Designing a minibinder against a DUF2153 protein

The target is a DUF2153 domain-containing protein from a Candidatus Bathyarchaeota archaeon, possibly just one domain of it.

Target sequence: MPPSARRLRGTEPPYTLVSSVNQNWIQRSENTLKRLRRLIETPDQDRLDLVRVMRFAFGALGQSLAGWMQWINSPEIMSTFTRDELEEMAKTIAGMVEQFIEYDIKITEEGMRKGLAKQRAAREGIRFVI

Starting binder sequence: MDYRRQMFLFFGREFLRFFREALELARKAVKKAKDSDDDDDEFDEEIERFLERMDEWFQAFSKWFERLE

Here is the predicted structure of the unmutated complex.
Amino acid sequence: MPPSARRLRGTEPPYTLVSSVNQNWIQRSENTLKRLRRLIETPDQDRLDLVRVMRFAFGALGQSLAGWMQWINSPEIMSTFTRDELEEMAKTIAGMVEQFIEYDIKITEEGMRKGLAKQRAAREGIRFVI
Amino acid sequence: MDYRRQMFLFFGREFLRFFREALELARKAVKKAKDSDDDDDEFDEEIERFLERMDEWFQAFSKWFERLE
């Protein structure tokens, strides 16, 4: 998949409204896609590594969501939205963050449990040899 | 329509494009892992459940975002 055909930073009329915050999250998002593409291309990928890369990628996208939404803190941009629209934005973001945190905990616990099970099986194999 | 709002929404569409592409790539990775001889159905199910929740969020957020445009 090609990267975005253009970075829109230089084409935005009010240059000051496209702050360095927007640059940071855009680059982070592009780097996340690059890492996911590499995951698909890597042969013999361990499932635990798959989980780790996905956690990193979607965690980084969650931070990018927060970076984009920080534009609302600009009075010039905030004033273009109604109070109801701002409240919906906040609720939607909070909902995503809550779902991601809950899942991240589950997948971390699952990865740790499978790793510990491998360690335990190896120790028990040693016992049975002698 | 205020150009500031339009610019904010334009960057919002870019974020949604990144998120959608990440979901597509992640689904391909899981499909590749499931098609291998490596047998770990429980791990695959946890990963698929995660992607399903992210897709549900993406659909809901996109629908909300369209109401702003």

All structures and binding outcomes here come from computation, and none from experiment.

The first variant makes two swaps in the binder's first helix, M7V and G12W. Met7 rests against the target's Val18 and Trp71, while Gly12 just grazes the target's Trp68. The variant scores below the starting design, which remains the best design so far. No reliable placement of the binder emerges, so the new contacts cannot be read. Tryptophan may not fit where glycine sat, or valine may be too short, but the effects cannot be separated.

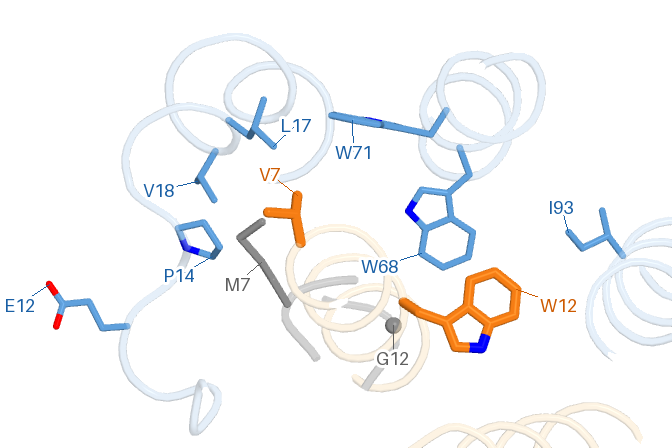
M7V and G12W near the target's Val18, Trp68 and Trp71, with old side chains gray, new ones orange and target residues blue. Only one of the repeated predictions is pictured each time, with dashes for its possible hydrogen bonds; only those that persist from model to model count as bonds in the text.

D37T changes a binder loop residue that has no consistent contact with the target. The score is about level, and the starting design stays. Threonine only brushes the target's Arg47, so this position probably contributes little either way.

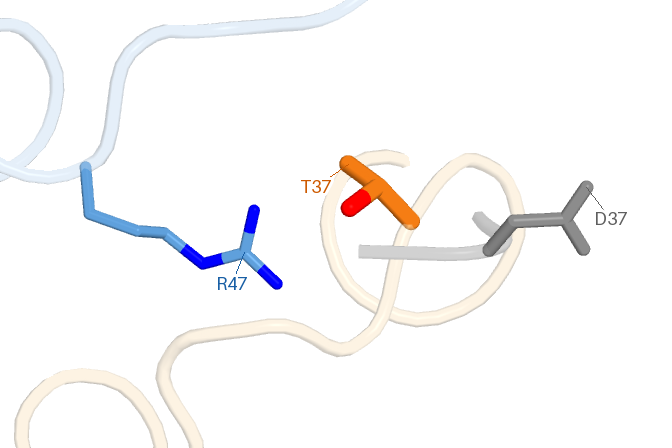
D37T with the target's Arg47.

A29L enlarges an alanine in the binder's first helix that touches the target's Leu39. This variant is predicted to bind more tightly and becomes the best design so far. Leucine keeps that contact and reaches the target's Ile40 too, and a salt bridge appears between binder Glu21 and target Arg37. The larger nonpolar side chain probably covers greasy surface that alanine leaves open.

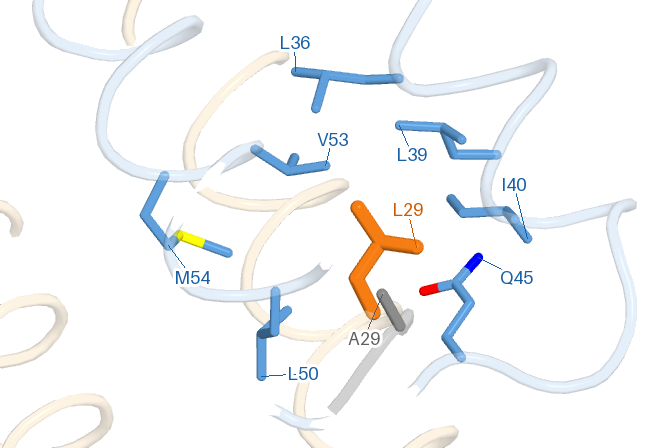
A29L among the target's Leu36, Leu39, Ile40 and Leu50.

The next variant pairs A26L with D39G. Binder Ala26, in the first helix, lies against the target's Met54 and Phe58, while Asp39, in the loop, has no regular partner. The pair scores above the best design so far, and both swaps are carried forward. Leu26 meets the target's Met54 and Ala57, and Gly39 sits lightly by target Arg47. Binder Phe18 also moves, from the target's Trp25, Ile26 and Glu30 toward Thr32, Ala60 and Leu61. Fuller hydrophobic packing is a plausible reason, though a more flexible loop could also help.

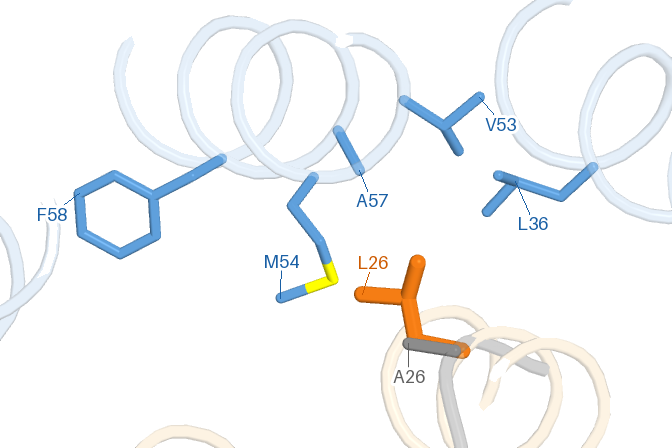
A26L beside the target's Met54, Ala57 and Phe58.

L51S puts a small polar residue in the binder's second helix, where leucine touches the target's Met54. Predicted binding is weaker, and the swap is dropped. Serine makes no lasting contact, and binder Val30 comes away from the target's Leu50. Leucine probably helps seal this nonpolar patch, which a short side chain with a hydroxyl cannot do.

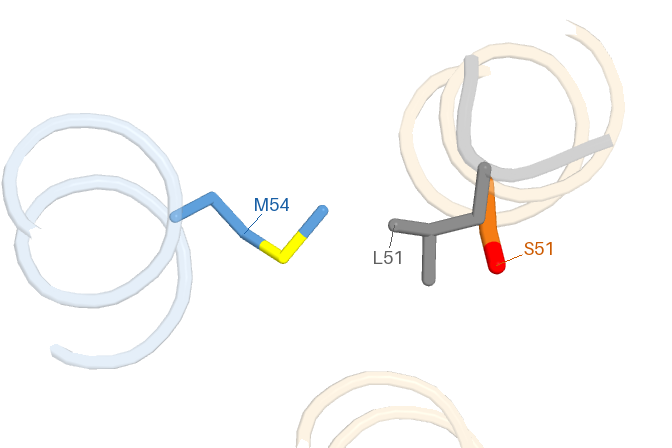
L51S with the target's Met54.

R4N and R53T remove an arginine from each binder helix. Arg4 lies along the target's Glu76 and Ile77, and Arg53 skims the target's Gln99. The variant scores about the same as the best design so far and is not kept. Asn4 retains only the Ile77 contact, and Thr53 is as marginal as its predecessor. Neither arginine appears essential.

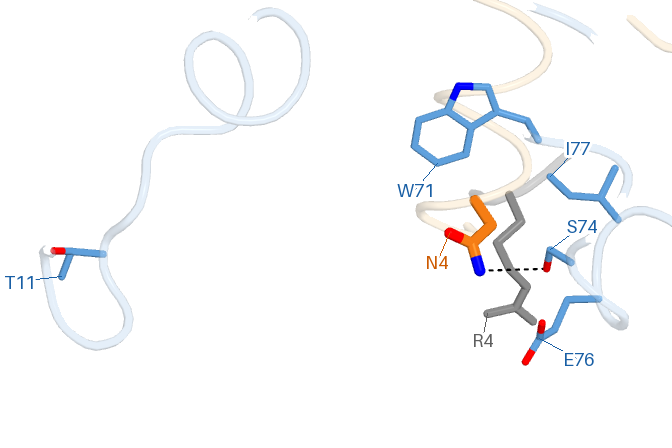
R4N near the target's Glu76 and Ile77.

D40M replaces a binder loop aspartate that forms a salt bridge with the target's Lys114. The result scores above the best design so far and takes its place. Methionine finds no stable partner. Elsewhere, binder Ala33 trades a backbone hydrogen bond with target Arg47 for contact with target Leu50, and binder Phe50 reaches target Gln99. The new residue's contacts do not explain the gain, which may come indirectly from the loop settling differently.

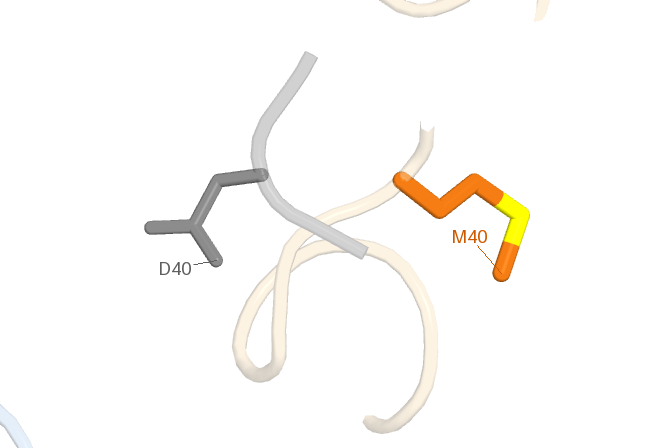
D40M with the old binder overlaid on the new pose and no target residue near enough to draw.

F61W enlarges an aromatic residue in the binder's second helix that sits against the target's Trp68 and Thr92. This variant is predicted to bind more weakly, so Phe61 stays. Tryptophan keeps both contacts and adds the target's Met89 and Ile93. Touching more is not necessarily fitting better, and in this arrangement the larger ring may crowd its neighbours.

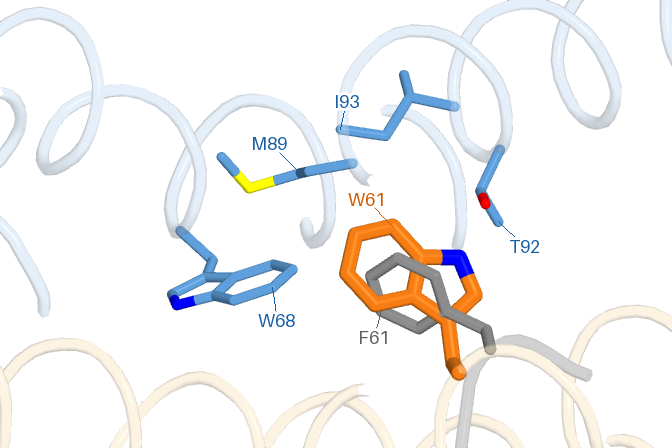
F61W with the target's Trp68, Met89, Thr92 and Ile93.

A33N and I47L come together. Binder Ala33, in the first helix, touches the target's Leu50, and Ile47, in the second, touches the target's Leu50, Met54 and Tyr103. The pair scores below the best design so far and is set aside. Both new residues keep the old partners, although binder Lys32 loses a hydrogen bond to the backbone of target Leu39. A polar amide may sit poorly beside leucine, or the different branching at position 47 may matter; the contacts do not settle it.

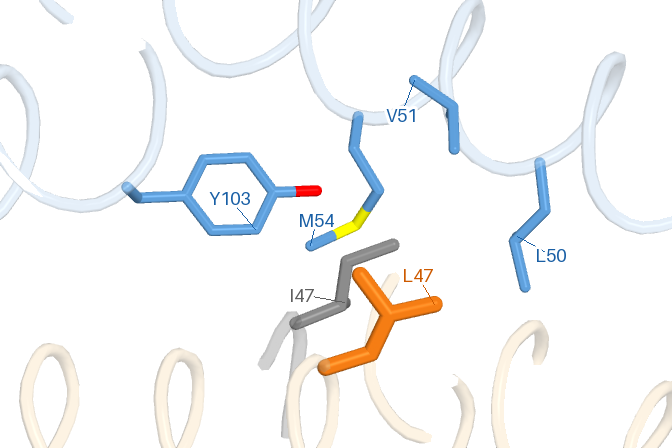
I47L among the target's Leu50, Val51, Met54 and Tyr103.

F11G and M54F remove a ring from the binder's first helix and add one to its second. Phe11 contacts the target's Asn22, Trp25, Ile26 and Trp71, and the binder's Met54 contacts the target's Phe58, Met96 and Gln99. The score hardly moves, and neither swap is kept. Gly11 gives up most of the packing, while Phe54 lies against the target's Phe58, Gln99, Phe100 and Tyr103. A loss and a gain may cancel, or both swaps may matter little.

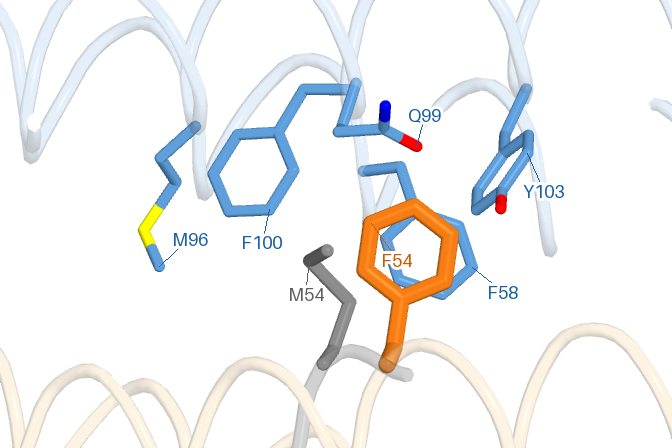
M54F with the target's Phe58, Met96, Gln99, Phe100 and Tyr103.

Another variant combines F8H and I47Y. Binder Phe8, in the first helix, nestles among the target's Trp68, Met69, Trp71, Ile72, Ile77, Phe81 and Met89, with a backbone hydrogen bond to Trp68. Binder Ile47 touches the target's Leu50, Met54 and Tyr103. This variant scores far below the best design so far and is discarded. The binder moves on the target. His8 keeps only the packing with Ile77 and makes a backbone hydrogen bond to Trp71, while Tyr47 meets the target's Met54, Phe58 and Ile107. Polar histidine probably suits the oily pocket poorly, though the bulky tyrosine may share the blame.

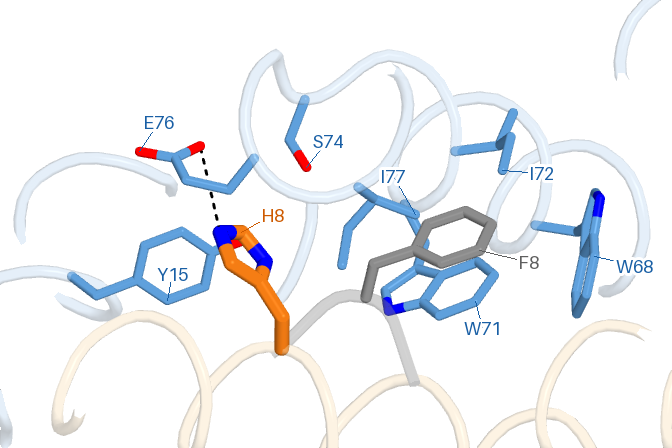
F8H near the target's Trp68, Trp71, Ile72 and Ile77.

L25A shortens a leucine in the binder's first helix that spans the target's Leu33, Leu36, Arg37 and Ile40. Predicted binding is essentially unchanged, and leucine stays. Alanine reaches only Leu36. The contacts do not explain why so little is lost, though the neighbouring binder leucines at 26 and 29 may hold this region well enough.

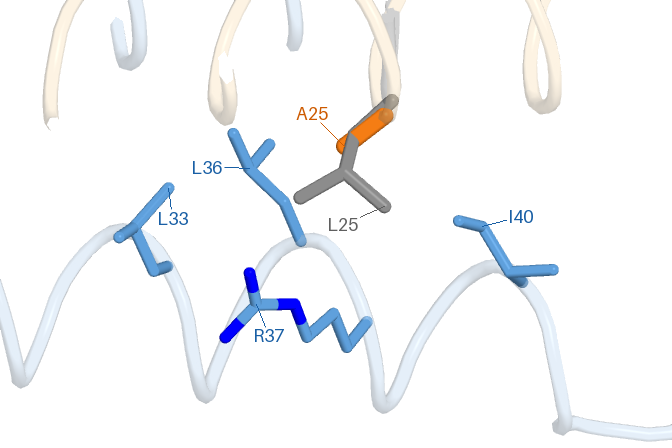
L25A with the target's Leu33, Leu36, Arg37 and Ile40.

R4A trims binder Arg4, which now forms a salt bridge with the target's Glu76 as well as touching Ile77. It scores on a par with the best design so far and is not adopted. Alanine still touches both residues but cannot pair charges. As with asparagine here, the result suggests the arginine adds little, perhaps because water competes for an exposed salt bridge.

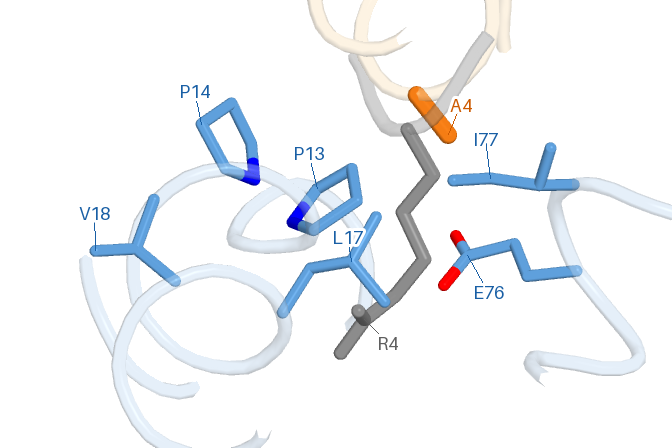
R4A beside the target's Glu76 and Ile77.

D2S alters the binder's N-terminal tip, where aspartate leans on the target's Thr80. The score stays about where it was, and Asp2 remains. Serine makes only glancing contact with Thr80, which suggests that this edge carries little of the interface.

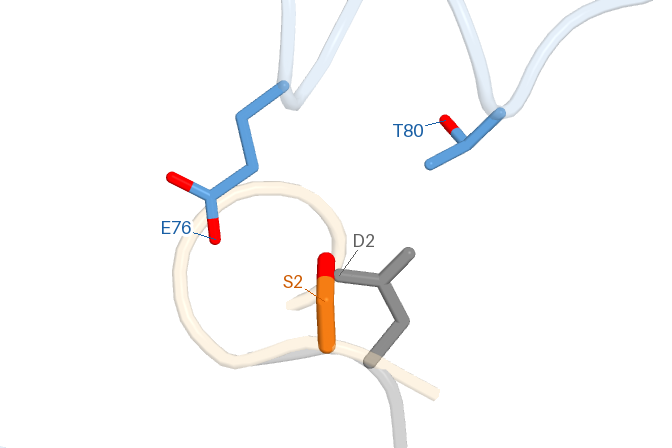
D2S with the target's Glu76 and Thr80.

F15G and E46G put a glycine in each binder helix. Phe15 fits against the target's Trp25, Ser64, Leu65 and Trp68. Glu46 lies along the target's Tyr103, Lys106 and Ile107, forming a salt bridge with Lys106. The variant is predicted to bind far more weakly, and both swaps are dropped. The glycines make only faint contacts, and the binder changes position. An emptied hydrophobic site, a lost charge pair and glycine's tendency to loosen helices could all contribute.

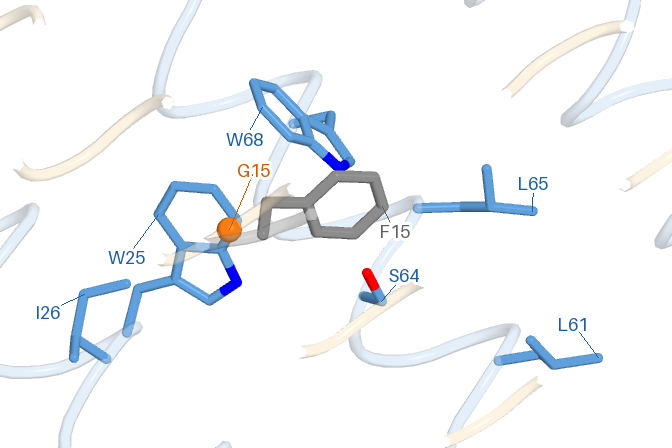
F15G with the target's Trp25, Ser64, Leu65 and Trp68.

F50D is paired with F61W, both in the binder's second helix. Phe50 contacts the target's Met54, Phe58, Gln99, Phe100 and Tyr103, and Phe61 contacts the target's Trp68 and Thr92. The combination scores above the best design so far, and both swaps are kept. Asp50 hydrogen-bonds to the target's Tyr103 and forms a salt bridge with its Lys106, despite lying near its like-charged Glu110. Trp61 now rests on the target's Met96 and Phe100 and hydrogen-bonds to its Gln99. Since F61W alone scores lower and touches different residues, Asp50 may let the helix settle where tryptophan fits. F50D is never tried alone, so the credit belongs to the pair.

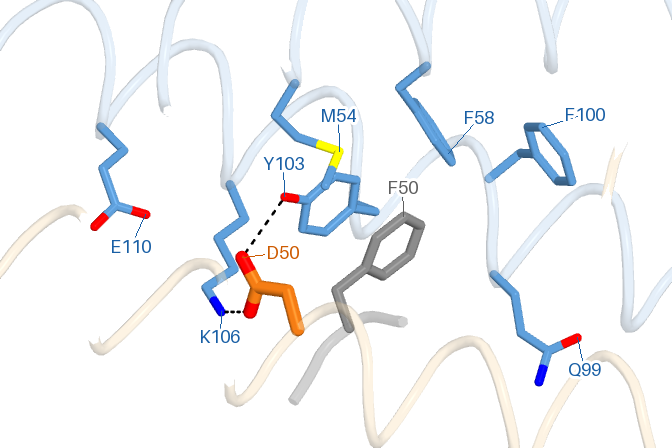
F50D near the target's Phe58, Tyr103, Lys106 and Glu110.

F15Y and E46V are tried together. Binder Phe15 now touches the target's Ser64, Leu65, Trp68, Met96 and Phe100, and binder Glu46 pairs with the target's Lys106 while sitting close to its Glu110. The variant scores below the best design so far and is not kept. The binder sits differently: Tyr15 hydrogen-bonds to the backbone of target Leu61 but leaves Met96 and Phe100, and Val46 touches target Val51 with no salt bridge. The added hydroxyl may displace the ring, or the lost charge may be responsible.

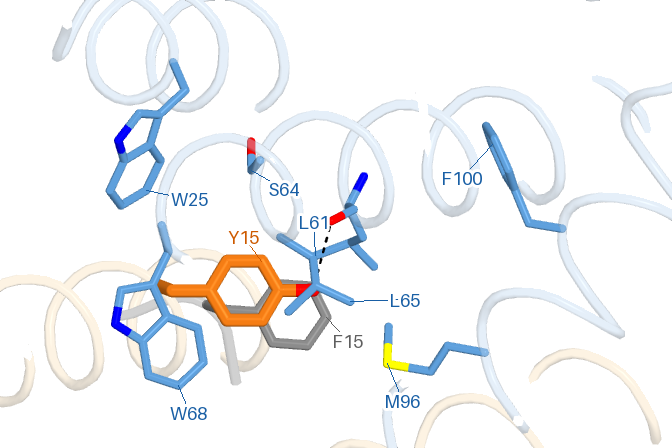
F15Y among the target's Leu61, Ser64, Leu65, Trp68, Met96 and Phe100.

The best design overall carries A26L, A29L, D39G, D40M, F50D and F61W. It scores far above the starting design, and its interface is predicted with confidence.

Final binder sequence: MDYRRQMFLFFGREFLRFFREALELLRKLVKKAKDSDDGMDEFDEEIERDLERMDEWFQAWSKWFERLE

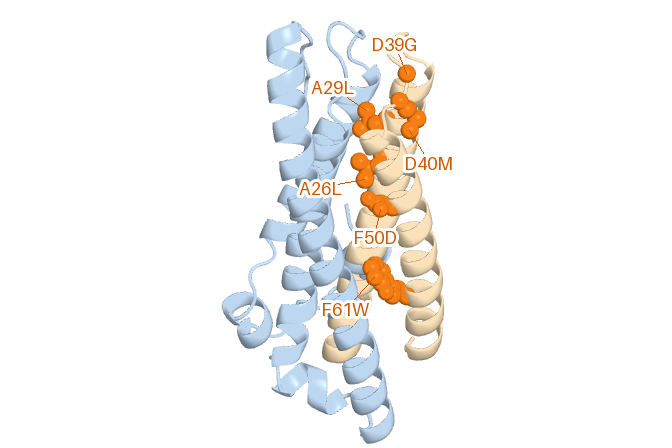
The final complex, with the target pale blue, the binder pale orange and side chains that differ from the start as orange spheres.

The predictions favor a binder that covers this target's hydrophobic helical surface with well-fitted nonpolar side chains. Phenylalanines at binder positions 8 and 15 appear to anchor it on either side of the target's Trp68, although both are only tested alongside other swaps. Leucines suit binder positions 26, 29 and 51, facing the target's Leu36, Leu39, Ile40 and Met54, with the clearest evidence at 29 and 51. Isoleucine remains the preferred choice at binder position 47. Near the target's Lys106, the predictions favor acidic residues at binder positions 46 and 50, and tryptophan at 61 is favored only together with Asp50.

They also favor replacing the binder's loop aspartates with Gly39 and Met40, for reasons the contacts leave unclear, and they tolerate changes at binder positions 2, 4, 25, 37 and 53. They weigh against polar residues or glycine at binder positions 8, 15 and 51, against combining Val7 with Trp12, and against assuming that a bigger side chain or a salt bridge must help.